# Fitting a nanobody to a bacterial dehydratase

How do you grip a surface where greasy side chains lie among charges and exposed backbone? This site on a bacterial 3-hydroxyacyl-ACP dehydratase, built from strands, loops and a helix end, asks a binder to cover hydrophobic patches while replacing the water that polar groups lose.

The target sequence: MRLTNGLFIIESIQDTEGGFEAVLRTNPEHPIYKAHFPGSPITPGVCIIQAAGELLEKILNRKLYLKTVKNVKFLSVIIPEEGKKIRYSFSNIAEDENGVKTQVVVSDDSTVYAKISLIFSNERL

The starting nanobody: DVQLVESGGGLVQPGGSLRLSCAASGDISSIDGMGWYRQAPGKQRELVATIFSRGTIFYADSVKGRFTISRDNAKNTVYLQMNSLRPEDTAVYYCNALDIRPDDDTINYWGQGTLVTVSS

Computed backbone of the complex, before any changes:
């Protein structure tokens, strides 16, 4: 499965102390930008969340099904640009009886785009 | 190509302990994580534990506190110390290695499996 059908291109994934960091390149040529916001492209929030889920599936090497979007704040819009990179920082990744949970910060060197708390199921809901 | 060789399985009584080993060889420079999955008869293969190259570890909830994954980088070997074993831990245990490719699907490498039986 591609990250939201090629919306983002993964450049790297590295573990960190207590978490993971993925660097993604935006894709201004993605069809969603032509269809939804021609001339002023904005990355949909649902795609930002779905990309977090796809990254976590890749990191944990297993299928995950989104169960809960617990805390979500979209602090700045992600405007796609050629060569633009964004960072997904995963922390507090844990599994308990309620599922797999994590906190995610989407940012670059100057801007925080989103802060998200997610819970996934290992089984199809 | 990557080769994974497991050892250490066997028959053990409930409450007992076993230590599994998995030695990796071949083109291992691209491996981002190693770990263990298990498959009981009639069930899907499930994650047990994974250890990543910088030391991040994940455990399945069912084994937390009882199993410990560790790695010897000099030997390219991962270990699974299994304590307080229960009959429901009976399964074939597979070593797994992950090659996480940024621009492609993750490549999974699998060992042959080693049988762990927990029974009186």
């Amino acid at each position: 499965m591609r990250l939201t059908n090629g919306l983002f291109i993964i450049e790297s994934i590295q573990d960190t102390e207590g978490g993971f960091e993925a660097v993604l390149r935006t894709n201004p040529e993605h069809p969603i930008y032509k269809a939804h916001f021609p001339g002023s492209p904005i990355t949909p929030g649902v795609c930002i969340i779905q990309a977090a889920g796809e990254l976590l599936e890749k990191i944990l090497n297993r299928k995950l099904y989104l169960k809960t979007v617990k805390n979500v704040k979209f602090l700045s819009v992600i405007i796609p640009e050629e060569g633009k990179k964004i960072r997904y920082s995963f922390s507090n990744i844990a599994e308990d009886e309620n599922g797999v949970k994590t906190q995610v910060v989407v940012s670059d060197d100057s801007t925080v785009y989103a802060k998200i708390s997610l819970i996934f199921s290992n089984e199809r809901l | 190509d990557v080769q994974l060789v497991e050892s250490g399985g066997g028959l053990v009584q409930p409450g007992g302990s076993l230590r599994l080993s998995c030695a990796a060889s071949g083109d291992i420079s691209s491996i981002d994580g190693m770990g263990w999955y298990r498959q009981a008869p009639g069930k899907q293969r499930e994650l047990v534990a994974t250890i990543f190259s910088r030391g991040t570890i994940f455990y399945a909830d069912s084994v937390k506190g009882r199993f410990t994954i560790s790695r010897d980088n000099a030997k390219n070997t991962v270990y699974l110390q299994m304590n307080s074993l229960r009959p429901e831990d009976t399964a074939v245990y597979y070593c797994n290695a992950l090659d996480i490719r940024p621009d492609d699907d993750t490549i999974n490498y699998w060992g042959q499996g080693t049988l762990v039986t927990v029974s009186s």

Every structure and outcome here comes from prediction, with no affinity actually measured. Numbering runs sequentially along each chain rather than following an antibody scheme. All mutations are in the nanobody, and each round starts from the best design so far, the parent.

## Round 1: What does I100E do in CDR3?

Predicted affinity decreases sharply. Ile100 rests against the target's Lys58, whereas the mutant cannot be placed reliably. Glutamate might seem a natural partner for lysine, but this spot probably needs nonpolar contact with the lysine's hydrocarbon stem.

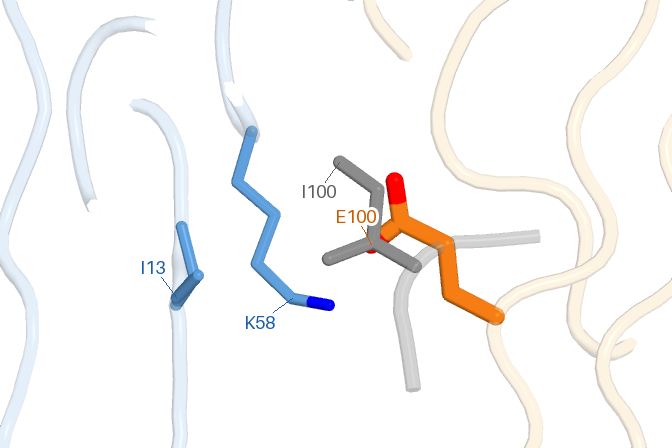
I100E overlaid on the parent's pose, with the old side chain gray, the new one orange, and target Ile13 and Lys58 blue. Each close-up shows one of several predicted models, with close polar atoms joined by dashes; the text follows the consensus of the predictions, so the two can differ.

## Round 2: How does R54S fare in CDR2?

It is predicted to be strongly deleterious. Arg54 lies against target Asp15 and hydrogen-bonds to it through its own backbone. With serine, no dependable binding mode emerges, perhaps because the short side chain gives up that packing.

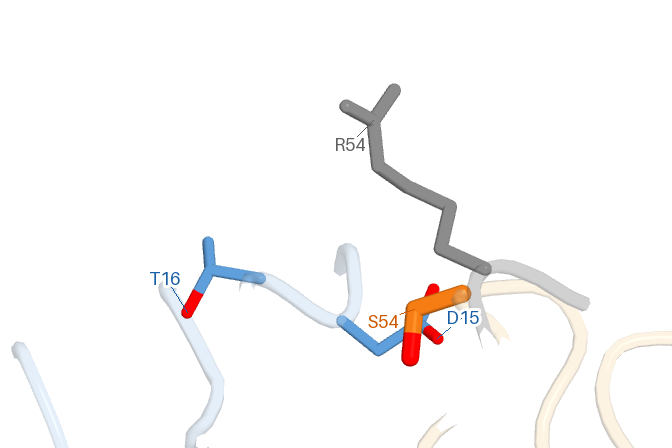
R54S overlaid on the parent's pose, near target Asp15 and Thr16.

## Round 3: What happens with T106N in CDR3?

Predicted binding is much stronger, and this becomes the parent. Thr106 only grazes target Lys58 and Asn61, while asparagine hydrogen-bonds to both, including the lysine's backbone. Its amide, a donor and acceptor with more reach than threonine's hydroxyl, seems to suit this helix end.

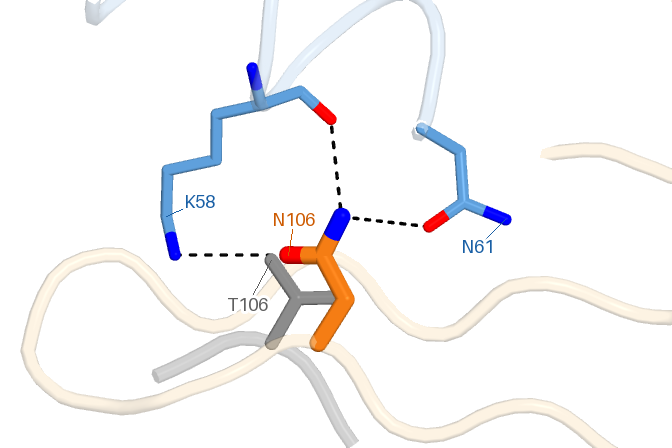
T106N beside target Lys58 and Asn61.

## Round 4: Where does F58I+N106T lead?

To a large decrease in predicted affinity. Restoring threonine erases the hydrogen bonds just gained. In CDR2, Ile58 keeps phenylalanine's contact with target Leu60 but loses Ile93, Ala94 and Glu95. Either mutation could contribute.

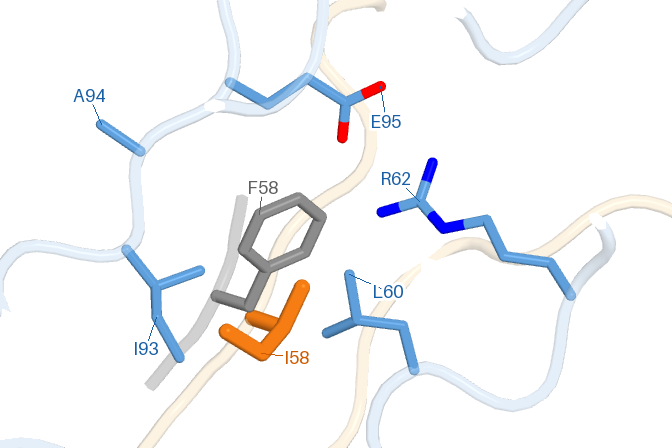
F58I among target Leu60, Arg62, Ile93, Ala94 and Glu95.

## Round 5: What about R54Q+D104E?

The pair is predicted to be neutral, so the parent stays. Gln54 preserves arginine's contacts with target Asp15, and CDR3's residue 104 still bonds through its backbone to target Lys58. A positive charge at 54 appears dispensable in this combination.

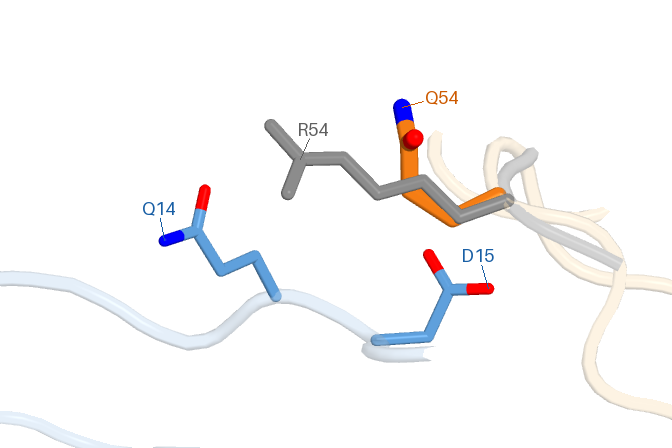
R54Q beside target Gln14 and Asp15.

## Round 6: How does the design respond to T56S+N106K?

By the model, it is far less likely to bind. In the parent, CDR2's Thr56 touches target Phe20 and bonds to the backbone of Thr16 and Gly19, while Asn106 engages the helix end. The mutant has no trustworthy placement. Losing threonine's methyl or bringing positive charge near target Lys58 could be responsible.

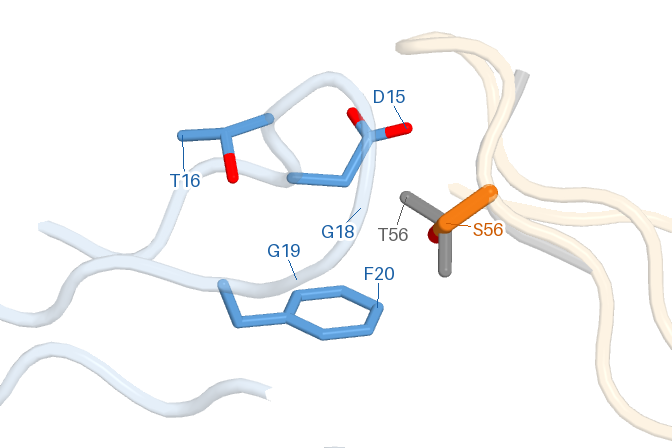
T56S overlaid on the parent's pose, near target Thr16, Gly19 and Phe20.

## Round 7: What does F52R+R54K do in CDR2?

Predicted binding is weaker. The nanobody docks differently: position 52 trades packing against target Asp15 and Phe20 for hydrogen bonds to Asn61 and the Lys58 backbone, close to that lysine's like charge. Position 54 loses its hold on Asp15. The new bonds apparently fail to cover these costs.

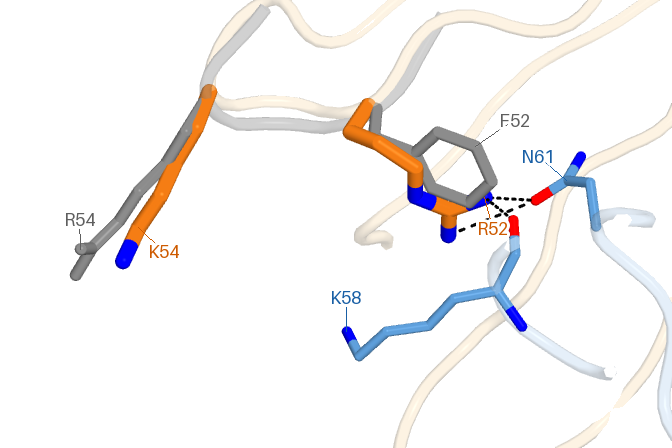
F52R+R54K near target Lys58 and Asn61, with the parent overlaid on the new pose.

## Round 8: How does D99V+P102L play out in CDR3?

Predicted affinity increases, and both mutations carry forward. Pro102 touches only target Ile10, while leucine extends along Ile10, Glu11, Ser12 and Ile13. Elsewhere, Arg54 gains a hydrogen bond to target Gln14. Broader packing is a plausible cause, although position 99, without lasting target contact before or after, could influence loop shape.

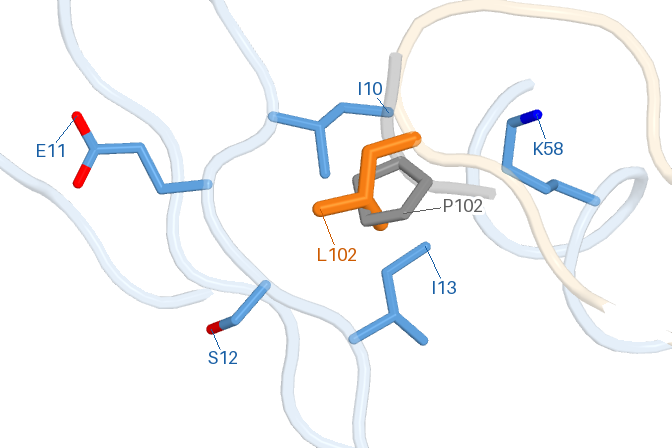
P102L with target Ile10 through Ile13 and Lys58.

## Round 9: What comes of R54H+L102K?

The pair is predicted to be highly deleterious. His54 still touches target Asp15 but lacks arginine's hydrogen bonds to it and to Gln14. Lys102 retains only target Ile10 from leucine's footprint. Both loops seem to lose purchase.

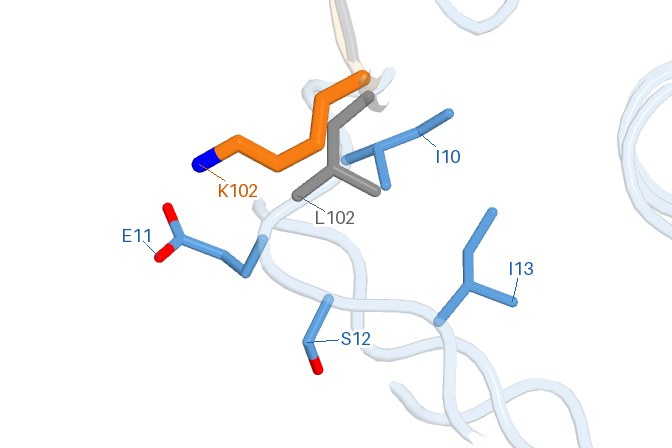
L102K along target Ile10 through Ile13.

## Round 10: And L102T+D103R?

Predicted affinity is about unchanged, and neither mutation is kept. Thr102 covers less of the target strand than leucine. Meanwhile, CDR3's position 103 goes from brushing target Asn5 to touching Ile9, bonding to the Ile10 backbone and forming a salt bridge with Glu11, though near positive Arg25. Gains and losses may cancel.

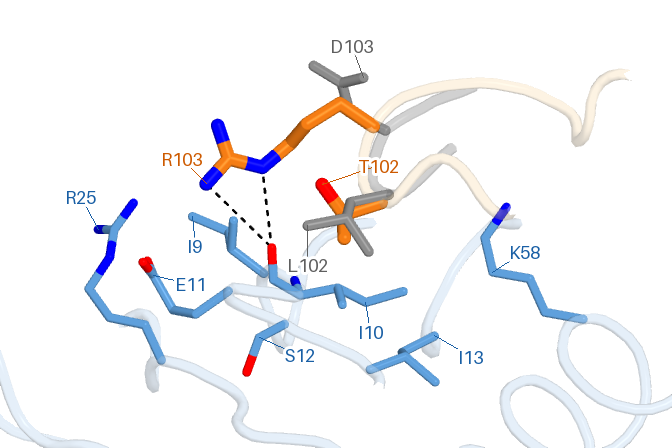
L102T+D103R with target Ile9 through Ile13 and Arg25.

## Round 11: What is the effect of R54N+G55R?

Predicted binding is far weaker. Both CDR2 positions lose their backbone hydrogen bonds to target Asp15, and neighboring Phe52 and Thr56 shed contacts too. Glycine permits backbone angles that other residues resist, so replacing it may distort this turn, though Asn54 could share the blame.

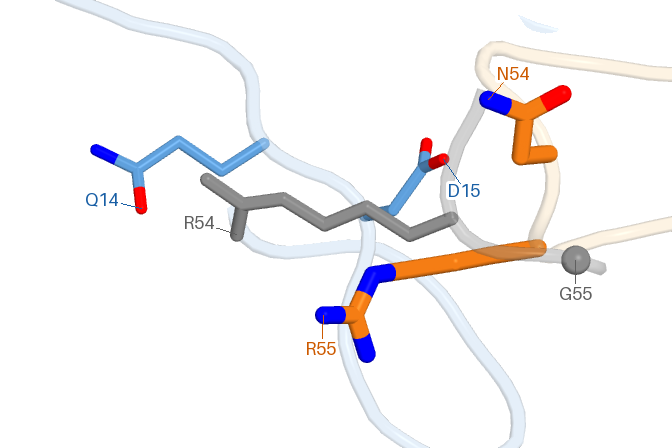
R54N+G55R near target Gln14 and Asp15.

## Round 12: How does G55S+D103F compare?

This variant is much less likely to bind, by the model. Ser55 keeps the backbone bond to target Asp15, and Phe103 exchanges a faint contact with target Asn5 for packing against Ile9. These contacts do not explain the drop.

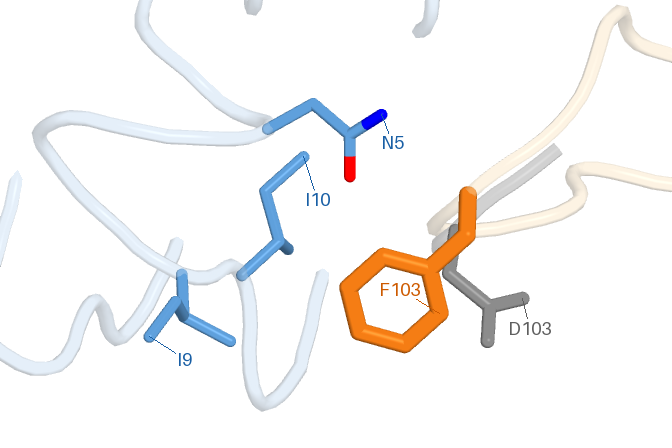
D103F near target Asn5, Ile9 and Ile10.

## Round 13: What follows from F58Y+L98S?

Predicted affinity falls steeply. Tyr58 keeps phenylalanine's packing and adds hydrogen bonds to target Arg62 and Glu95, but CDR3's Ser98 scarcely reaches target Asn61, where leucine rested. The nanobody shifts, and its framework Tyr37 loses a bond to Asn61. Lost support there may outweigh the additions.

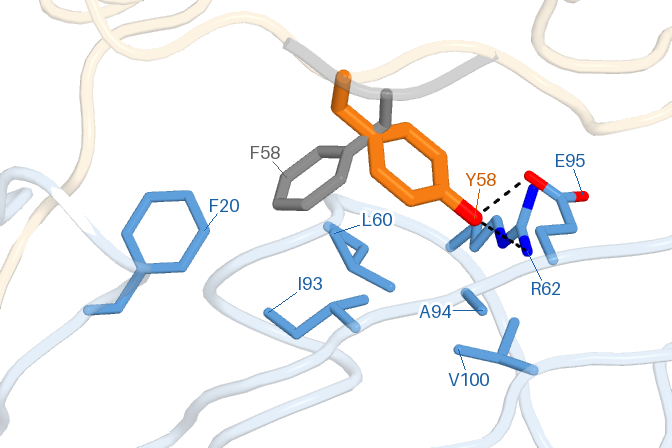
F58Y among target Leu60, Arg62, Ile93 and Glu95.

## Round 14: What does S53T+N106V change?

It makes predicted binding much weaker. CDR2's Ser53 hydrogen-bonds to target Asp15, which threonine hardly touches. Val106 leans on target Lys58, but its nonpolar side chain cannot reproduce asparagine's bonds to that residue's backbone and Asn61. Both polar losses plausibly matter.

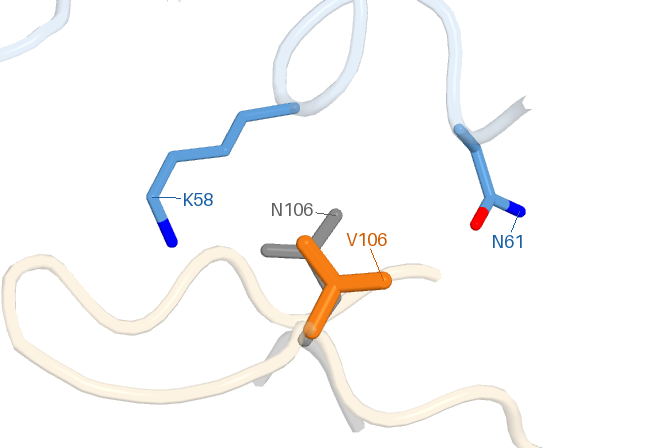
N106V beside target Lys58 and Asn61.

## Round 15: How does F52Y+F58I fare?

The pair is predicted to be beneficial and joins the parent. Tyr52 keeps the ring contacts with target Asp15 and Phe20, adding packing against Ile59 and a hydrogen bond to its backbone. Ile58 retains target Leu60 and Ile93 and picks up Phe20.

F58I also appeared in round 4, so the loss there may owe more to N106T. Here, neither mutation can take sole credit.

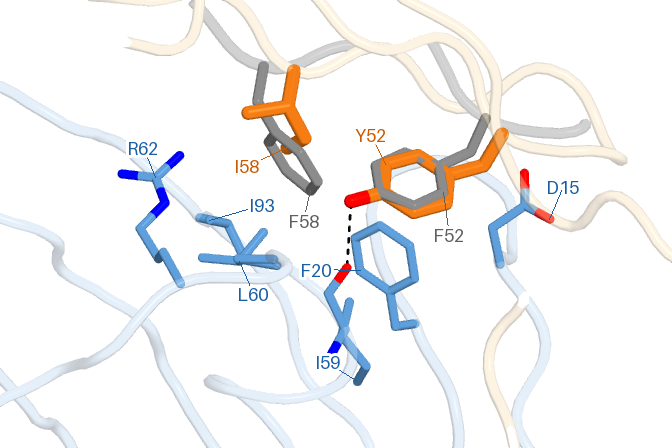
F52Y+F58I with target Asp15, Phe20, Ile59, Leu60 and Ile93.

## Round 16: What about R101V+L102I in CDR3?

Predicted affinity decreases. Val101 preserves the backbone bond to target Lys58, while Ile102 loses leucine's contact with target Glu11. Both new side chains branch close to the backbone, which might constrain the loop unfavorably.

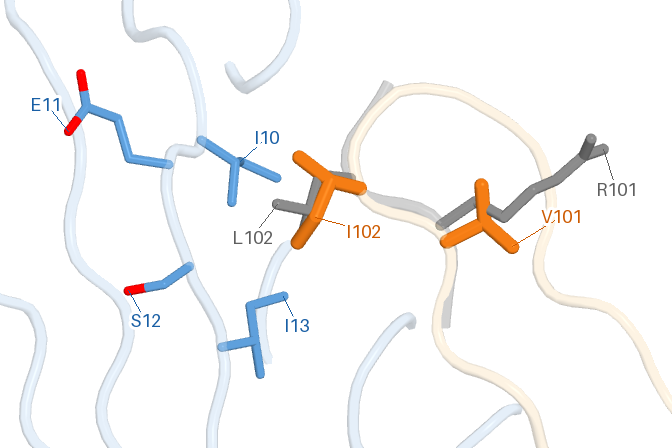
R101V+L102I with target Ile10 through Ile13.

## Round 17: Where does G55S+L98R take the design?

Toward far weaker predicted binding. Ser55 again keeps its bond to target Asp15. Arg98 still touches target Asn61 and adds a bond to the Ile59 backbone, but the nanobody's Tyr37 loses its bond to Asn61. G55S recurs from round 12, making it a suspect, though it is not tested alone.

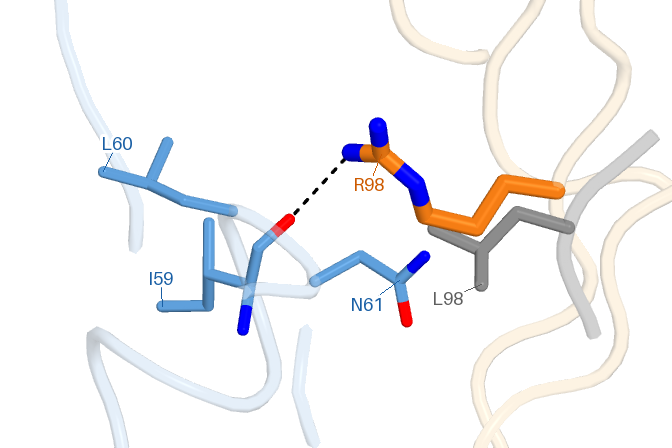
L98R beside target Ile59, Leu60 and Asn61.

## Round 18: What happens with I58W+N108Q?

The combination is predicted to be deleterious. Trp58 gains target Arg62, Ala94 and Glu95 but gives up Phe20, while CDR3's residue 108 keeps its bond to target Asn61. Framework residues Tyr37 and Asp61 lose contacts with target Asn61 and Asp96, respectively, suggesting that added bulk disturbs the fit.

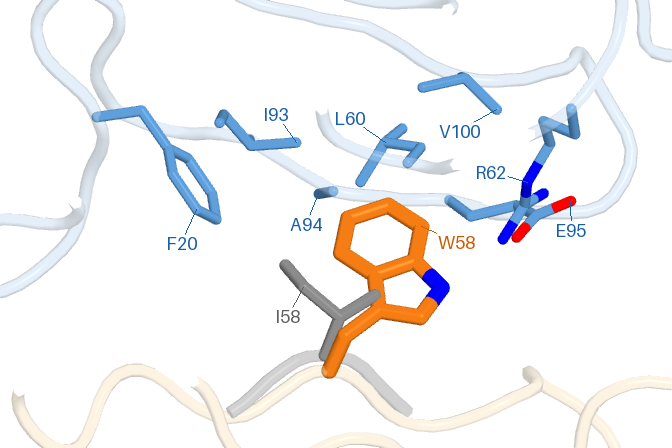
I58W among target Phe20, Leu60, Arg62 and Ile93 through Glu95.

## What this target wants

The best design, from round 15, carries F52Y+F58I+D99V+P102L+T106N. Its predicted binding is much stronger than the starting nanobody's, and its interface is modelled with confidence.

The final sequence: DVQLVESGGGLVQPGGSLRLSCAASGDISSIDGMGWYRQAPGKQRELVATIYSRGTIIYADSVKGRFTISRDNAKNTVYLQMNSLRPEDTAVYYCNALVIRLDDDNINYWGQGTLVTVSS

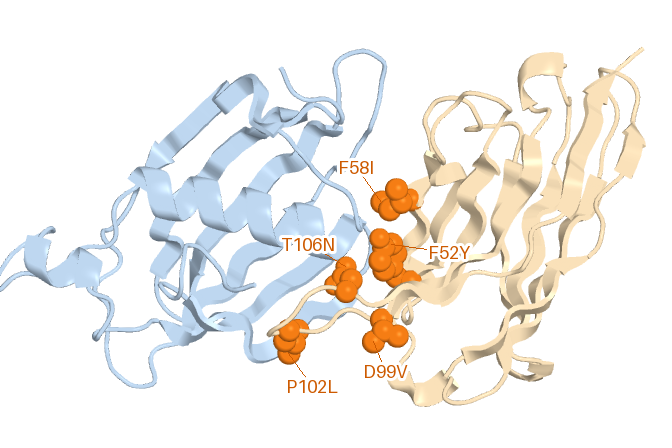
The final complex, with the target pale blue, the nanobody pale orange and side chains that differ from the start as orange spheres.

The predictions favor hydrogen-bonding partners around the target's Lys58 and Asn61. Asparagine at nanobody position 106 is the clearest case, accompanied by Tyr37, Asn108 and nonpolar packing from Leu98 and Ile100. Around target Asp15, they favor an intact CDR2 turn: Ser53, a long arginine or possibly glutamine at 54, Gly55 and Thr56.

For packing, the model prefers tyrosine at 52 together with isoleucine at 58, facing target Phe20, Ile59, Leu60 and Ile93, and leucine at 102 along target Ile10 through Ile13.

The predictions argue against glutamate at 100 and serine at 54. With less certainty, since the mutations come in pairs, they also discourage replacing Gly55, Leu98 or Asn106, or putting positive charge at 52 or 102. A new hydrogen bond is no guarantee of higher predicted affinity when established contacts are lost along the way.